Mutating a nanobody against an archaeal PqqD family protein

Target, a PqqD family protein from Archaea: MELEKLYKKGNVARAEDGSLLLVNDDKVAYSVNEVVIMIWDVCNGISFKELVNVIASSSGEDTAQLKPALEGLINEMVEAKLIEIR

Starting nanobody, numbered sequentially along the chain: QVQLVESGGGLVQAGGSLRLSCTASGRTFGRLTMAWFRQAPGKERDRVSAISWDGGETWYHDSVKGRFTISRDNAKNTVYLQMNSLKPEDTAVYYCAAWPPPRGEYSISRIYWGQGTQVTVSS

The predicted pose of the binder on its target:
Amino acid sequence: MELEKLYKKGNVARAEDGSLLLVNDDKVAYSVNEVVIMIWDVCNGISFKELVNVIASSSGEDTAQLKPALEGLINEMVEAKLIEIR
Amino acid sequence: QVQLVESGGGLVQAGGSLRLSCTASGRTFGRLTMAWFRQAPGKERDRVSAISWDGGETWYHDSVKGRFTISRDNAKNTVYLQMNSLKPEDTAVYYCAAWPPPRGEYSISRIYWGQGTQVTVSS
């Protein structure tokens, strides 16, 4: 975990009505919100620990509650091929 | 694991009406937001209308507001798009889409698509 780095994959698509999508390289689309896009976008070679610190600083949320939520999201995005762990 | 099958497309003269249907099937088709999108040749796919899982919230693109009505019949796992006062500009392939509602702020929802049904409005 500490040595592993998170890299975003895929692209953002914005529908005409303002709906937000992330589309992976296999062309599978996922409905997302602005917060998820921001989290995905900062994954450009940072560790999970660094991600937690960045989001906690931005949101003011308690790290103890934020960490399991972000872990769940990152696991979903890895499964969705929207994040790669290297 | 959600399969969507559209029907009801066809050729119609301007001013006419069509009703599109989309039936969802699959082992776990719980609560789904459902929507209609359309794509004209050479253009991006745009959302036309959407309806919440319980039917309590609807949305319409400005270009169809007042002419199109989305509805759902949860007993039949079916969403409908009633299209009235059709214009040549409405010509497109219409796609049904579905996704579960977000489970929280930190989640993603896979979007499921149908194969599309052609609607052609002649002048």
């Amino acid at each position: 975990m500490e040595l592993e780095k998170l890299y975003k994959k895929g692209n953002v698509a914005r529908a005409e009505d303002g709906s937000l999508l992330l589309v992976n390289d296999d062309k599978v689309a996922y409905s997302v919100n602005e917060v998820v896009i921001m989290i995905w976008d900062v994954c450009n070679g940072i560790s999970f620990k660094e991600l937690v610190n960045v989001i906690a600083s931005s949101s003011g949320e308690d790290t103890a509650q934020l960490k399991p939520a972000l872990e769940g999201l990152i696991n979903e995005m890895v499964e969705a091929k929207l994040i790669e762990i290297r | 694991q959600v399969q969507l099958v559209e029907s009801g497309g066809g050729l119609v003269q301007a001013g006419g009406s069509l009703r599109l249907s989309c039936t969802a099937s699959g082992r776990t088709f719980g609560r789904l937001t459902m929507a209609w999108f359309r794509q004209a040749p050479g253009k991006e796919r745009d959302r036309v209308s959407a309806i919440s899982w319980d039917g309590g919230e609807t949305w319409y693109h400005d270009s169809v507001k007042g002419r199109f009505t989305i509805s759902r019949d949860n007993a039949k796992n079916t969403v409908y798009l009633q299209m009235n006062s059709l214009k040549p500009e409405d010509t497109a392939v219409y796609y049904c889409a579905a996704w579960p509602p977000p489970r929280g702020e930190y989640s993603i929802s896979r979007i499921y698509w149908g194969q599309g049904t052609q609607v052609t409005v002649s002048s």

All structures and binding effects here are model predictions, and experiments might show otherwise.

1. Upon Y106K/I108Y in the nanobody's CDR3, the complex is predicted to form far less readily. Y106 originally lies against target V35, I39, L66, A69, L70 and L73 and hydrogen-bonds to E61, while I108 meets target Y30, V32, E76 and M77. The mutant cannot be placed reliably. A charge on the hydrophobic patch or an oversized ring at 108 could be responsible.

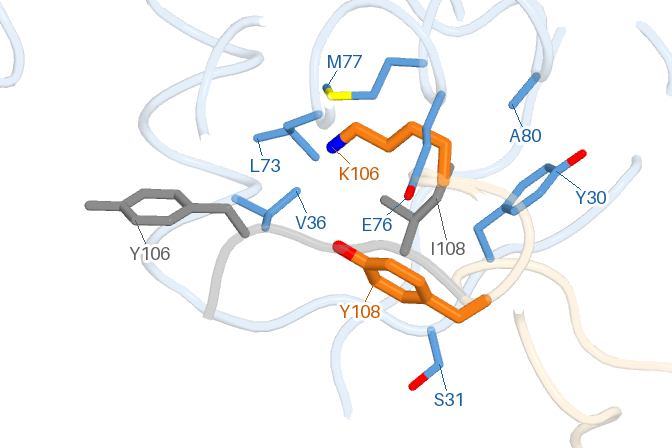
Y106K/I108Y laid onto the earlier pose near target Y30, L73, E76 and M77, with old side chains gray, new ones orange and target residues blue. In every panel, a dashed line is a polar contact in that particular model; the discussion ignores those that don't recur across predictions.

2. What E105L/Y106N does to predicted binding is weaken it greatly. Binder E105 touches target V35 and hydrogen-bonds through its backbone to N33, but the mutant has no dependable pose for comparison. Small, polar asparagine probably cannot cover the helical surface under the tyrosine, though the two mutations are not separated.

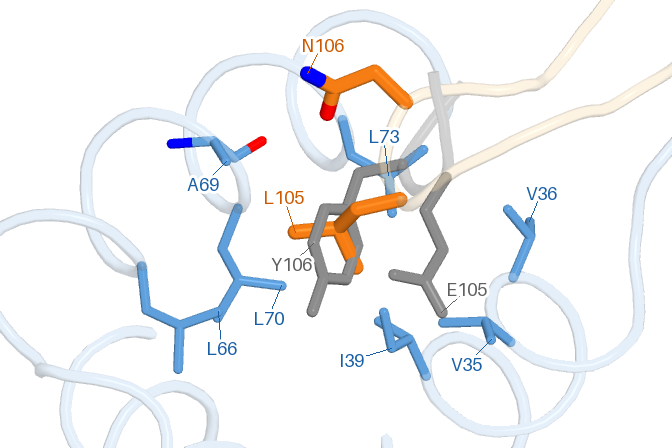
E105L/Y106N with target V35, I39, L66, L70 and L73.

3. Scoring I108V/S109F suggests much poorer binding, with no convincing placement on the target. Valine shortens the side chain that reaches target M77, and phenylalanine adds bulk where binder S109 pairs backbone to backbone with target strand residue S31. Either could unsettle CDR3.

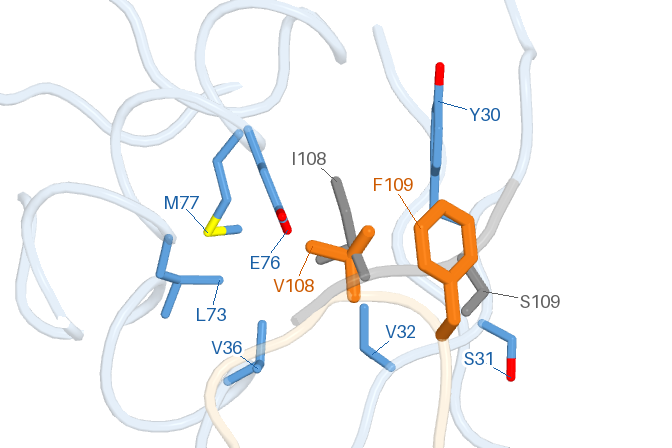
I108V/S109F beside target Y30, S31, V32 and M77.

4. With Y106G/S107R/I111G, the modelled complex forms far less readily, and its geometry is uncertain. The glycines remove both the tyrosine ring and the isoleucine that rests on target L21, A29, Y30 and S31. Arginine replaces a serine that only grazes target V36, L73 and E76. Lost hydrophobic packing is a likely cause.

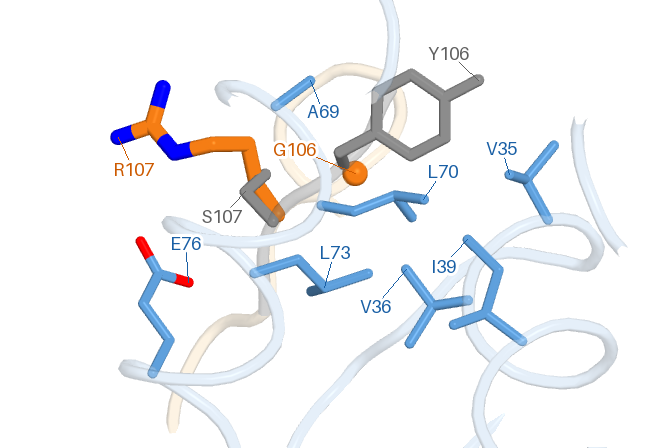
Y106G and S107R near target V35, V36, L73 and E76.

5. W59R/E105P strengthens predicted binding and becomes the best design so far. In CDR2, W59 leans on target D17, whereas R59 finds no lasting partner. P105 gives up contact with target V35 but keeps the backbone hydrogen bond to N33, and it removes a negative charge near target E61. Reduced repulsion or a stiffer loop may help, although neither mutation is tested alone.

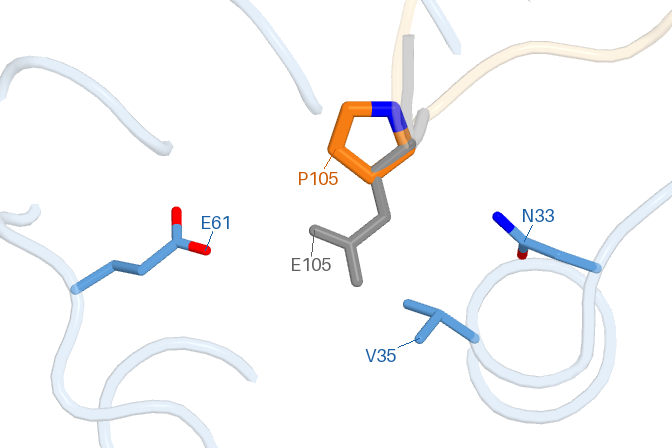
E105P with target N33, V35 and E61.

6. Scoring Y106A/S109Y on this new background suggests far poorer binding. No trustworthy pose emerges. Alanine lacks the reach to span the target's hydrophobic patch or bond to its E61, and a ring at binder position 109, where the backbone pairs with target S31, apparently does not compensate.

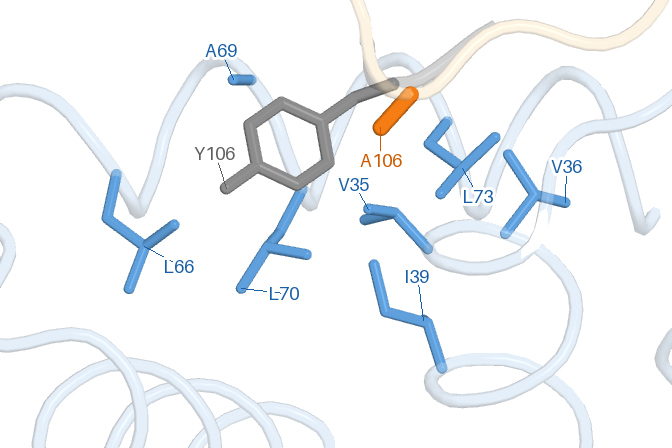
Y106A among target V35, I39, L66, L70 and L73.

7. Upon S107L alone, the complex is expected to form much less readily. The serine only brushes target V36, L73 and E76, yet the leucine mutant has no reliable binding geometry. Those light contacts do not explain the loss. Perhaps a bulky hydrophobic side chain disturbs the seating of binder Y106 and I108 on either side.

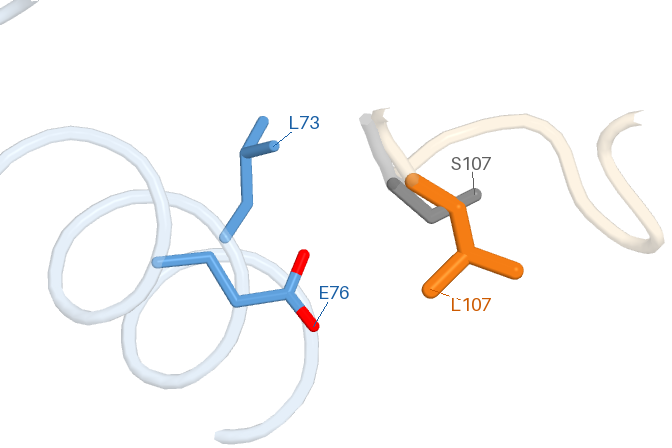
S107L beside target L73 and E76.

8. The computed effect of I108M/I111T is to weaken binding sharply, leaving the pose unresolved. Both isoleucines contact target Y30, with I108 also reaching V32 and M77 and I111 reaching L21 and A29. Flexible methionine and smaller, more polar threonine may fit these largely nonpolar surfaces less well.

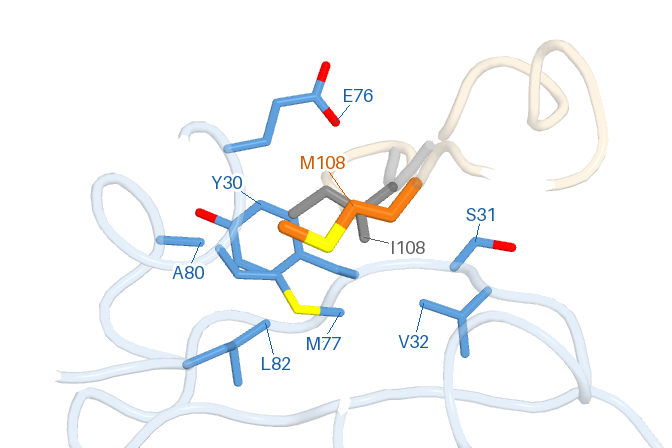
I108M with target Y30, V32, E76, M77 and L82.

9. Scoring W53T suggests better binding, and the mutation is carried forward. Neither tryptophan nor threonine at this CDR2 position touches the target consistently, so the contacts leave the gain unexplained.

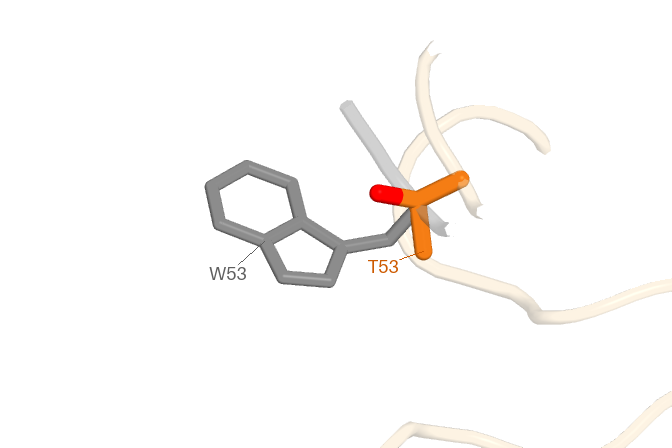
W53T, with no target residue close enough to draw.

10. Upon Y106G/S109D/R110H, the predicted complex forms far less readily and has no well-defined arrangement. Glycine again strips away the ring that covers the target helices. Aspartate adds charge at the position paired with target S31, and histidine replaces an arginine lying along target V28 and Y30. The missing tyrosine may be enough to account for the result.

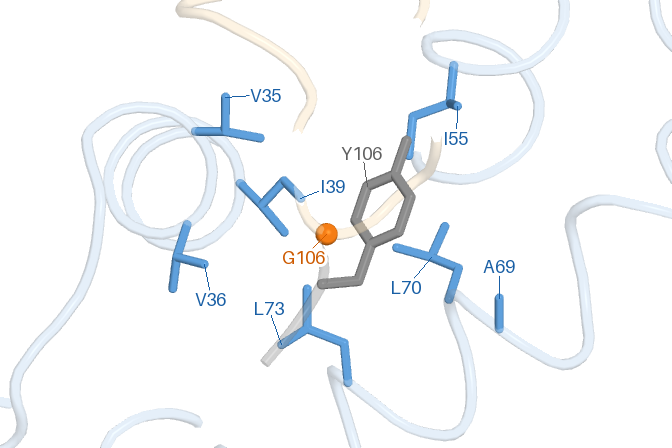
Y106G near target V35, I39, I55, L70 and L73.

11. What S109R/I111L does to modelled binding is weaken it. The backbone hydrogen bonds to target S31 and A29 both survive, and L111 meets the same target residues as the isoleucine did. The contacts therefore show no clear cause, though leucine's different branching or arginine's size and charge might matter.

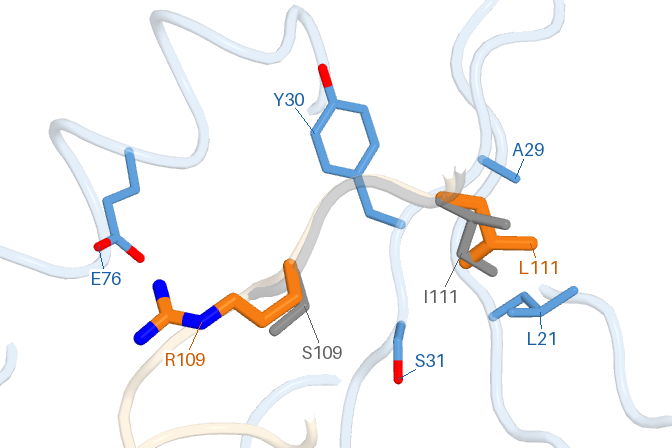
S109R/I111L with target L21, A29, Y30, S31 and E76.

12. Scoring G30S/T33I/P102L points to better binding, and all three mutations join the best design so far. Binder positions 30 and 33, in CDR1, have no persistent target contact before or after. In CDR3, L102 now settles against target V32 and N33, where proline had no steady contact. This added packing plausibly contributes, but it is not isolated from the CDR1 changes.

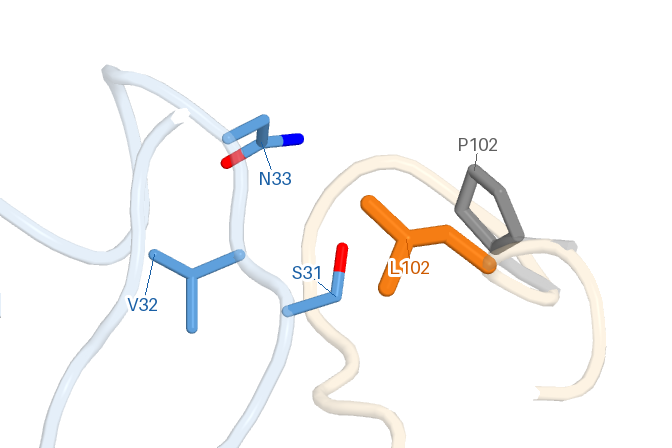
P102L beside target S31, V32 and N33.

13. With Y106S/S107T/S109A, the complex is predicted to form far less readily. S106 merely skims target V35, V36, L73 and E76, and the hydrogen bond to target E61 is gone. T107 makes only light contact, while A109 keeps the backbone pairing with target S31. The lost ring is the likeliest explanation.

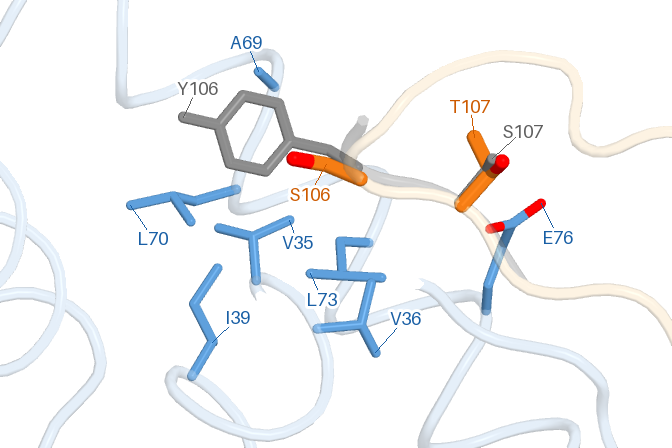
Y106S and S107T near target V35, V36, L73 and E76.

14. R103K/S107T/I108V weakens computed binding. In the best design so far, binder R103 forms a salt bridge with target E76, which K103 does not maintain. T107 gains a hydrogen bond to that glutamate. V108 retains its backbone bond to it and still touches target Y30 and V32, but loses packing against E76 and M77. These losses seem to outweigh the new bond.

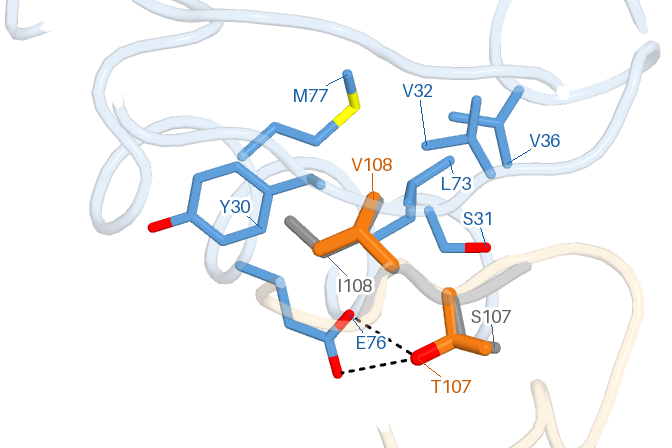
S107T and I108V with target Y30, V32, E76 and M77.

15. Scoring Y106A by itself suggests far poorer binding. Of the broad target patch beneath the tyrosine, alanine reaches only L73, and the hydrogen bond to target E61 disappears. This mutant isolates the importance of the side chain, though it does not separate the ring's contribution from the hydroxyl's.

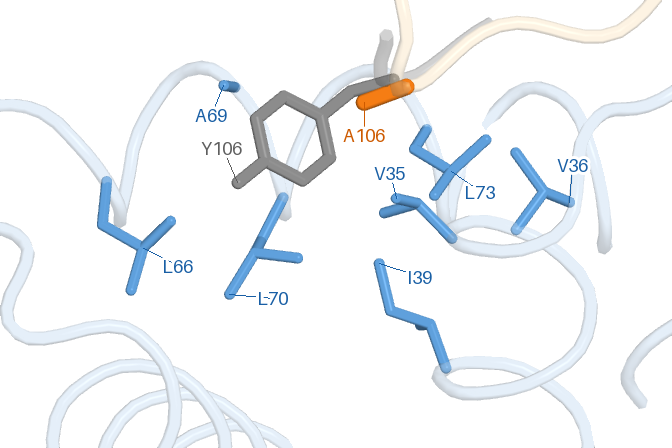
Y106A with target V35, I39, L66, A69, L70 and L73.

16. Upon S107D, the modelled complex forms about as readily, and the serine is kept. Aspartate puts a negative charge near target E76. Elsewhere, binder R103 loses its salt bridge to that residue and Y106 loses contact with target V35. The contacts do not explain why this costs so little, but the result hints that the salt bridge is dispensable.

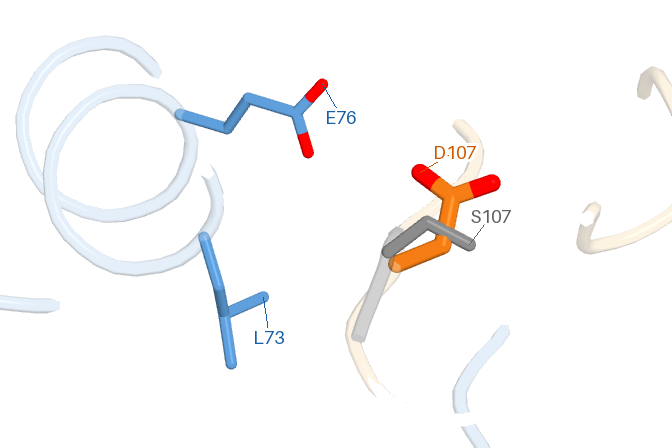
S107D beside target L73 and E76.

The best design overall carries G30S/T33I/W53T/W59R/P102L/E105P, from mutants 5, 9 and 12. It is predicted to bind far better than the starting nanobody, with moderate confidence in the modelled interface.

Final sequence: QVQLVESGGGLVQAGGSLRLSCTASGRTFSRLIMAWFRQAPGKERDRVSAISTDGGETRYHDSVKGRFTISRDNAKNTVYLQMNSLKPEDTAVYYCAAWPPLRGPYSISRIYWGQGTQVTVSS

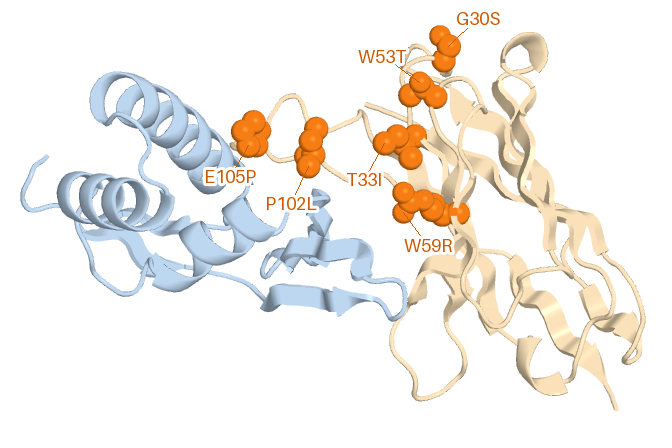
The whole final complex, with the target pale blue, the binder pale orange and side chains that differ from the start as orange spheres.

The predictions favor a binder that holds this target mainly through CDR3. Position 106 calls for tyrosine, whose ring covers the hydrophobic face of the target helices and whose hydroxyl suits a bond to target E61. Isoleucine is favored at 108, against target Y30, V32 and M77, and at 111, against target L21 and the A29 to S31 strand, although replacements at both were only tried alongside other mutations. Binder S109 and I111 pair with that strand through their backbones, and R110 lies along it. From the framework, R47 forms a salt bridge with target D17 and H61 hydrogen-bonds to target E16.

Around this core, the predictions favor leucine at 102 against target V32 and N33, and uncharged proline at 105 near target E61, each introduced together with other mutations. Threonine at 53 helps without steady contact. The changes to avoid are any loss of Y106 and a bulky hydrophobic residue such as leucine at 107, where serine or aspartate is tolerated. On less direct evidence, it is also best not to alter the two isoleucines or enlarge S109.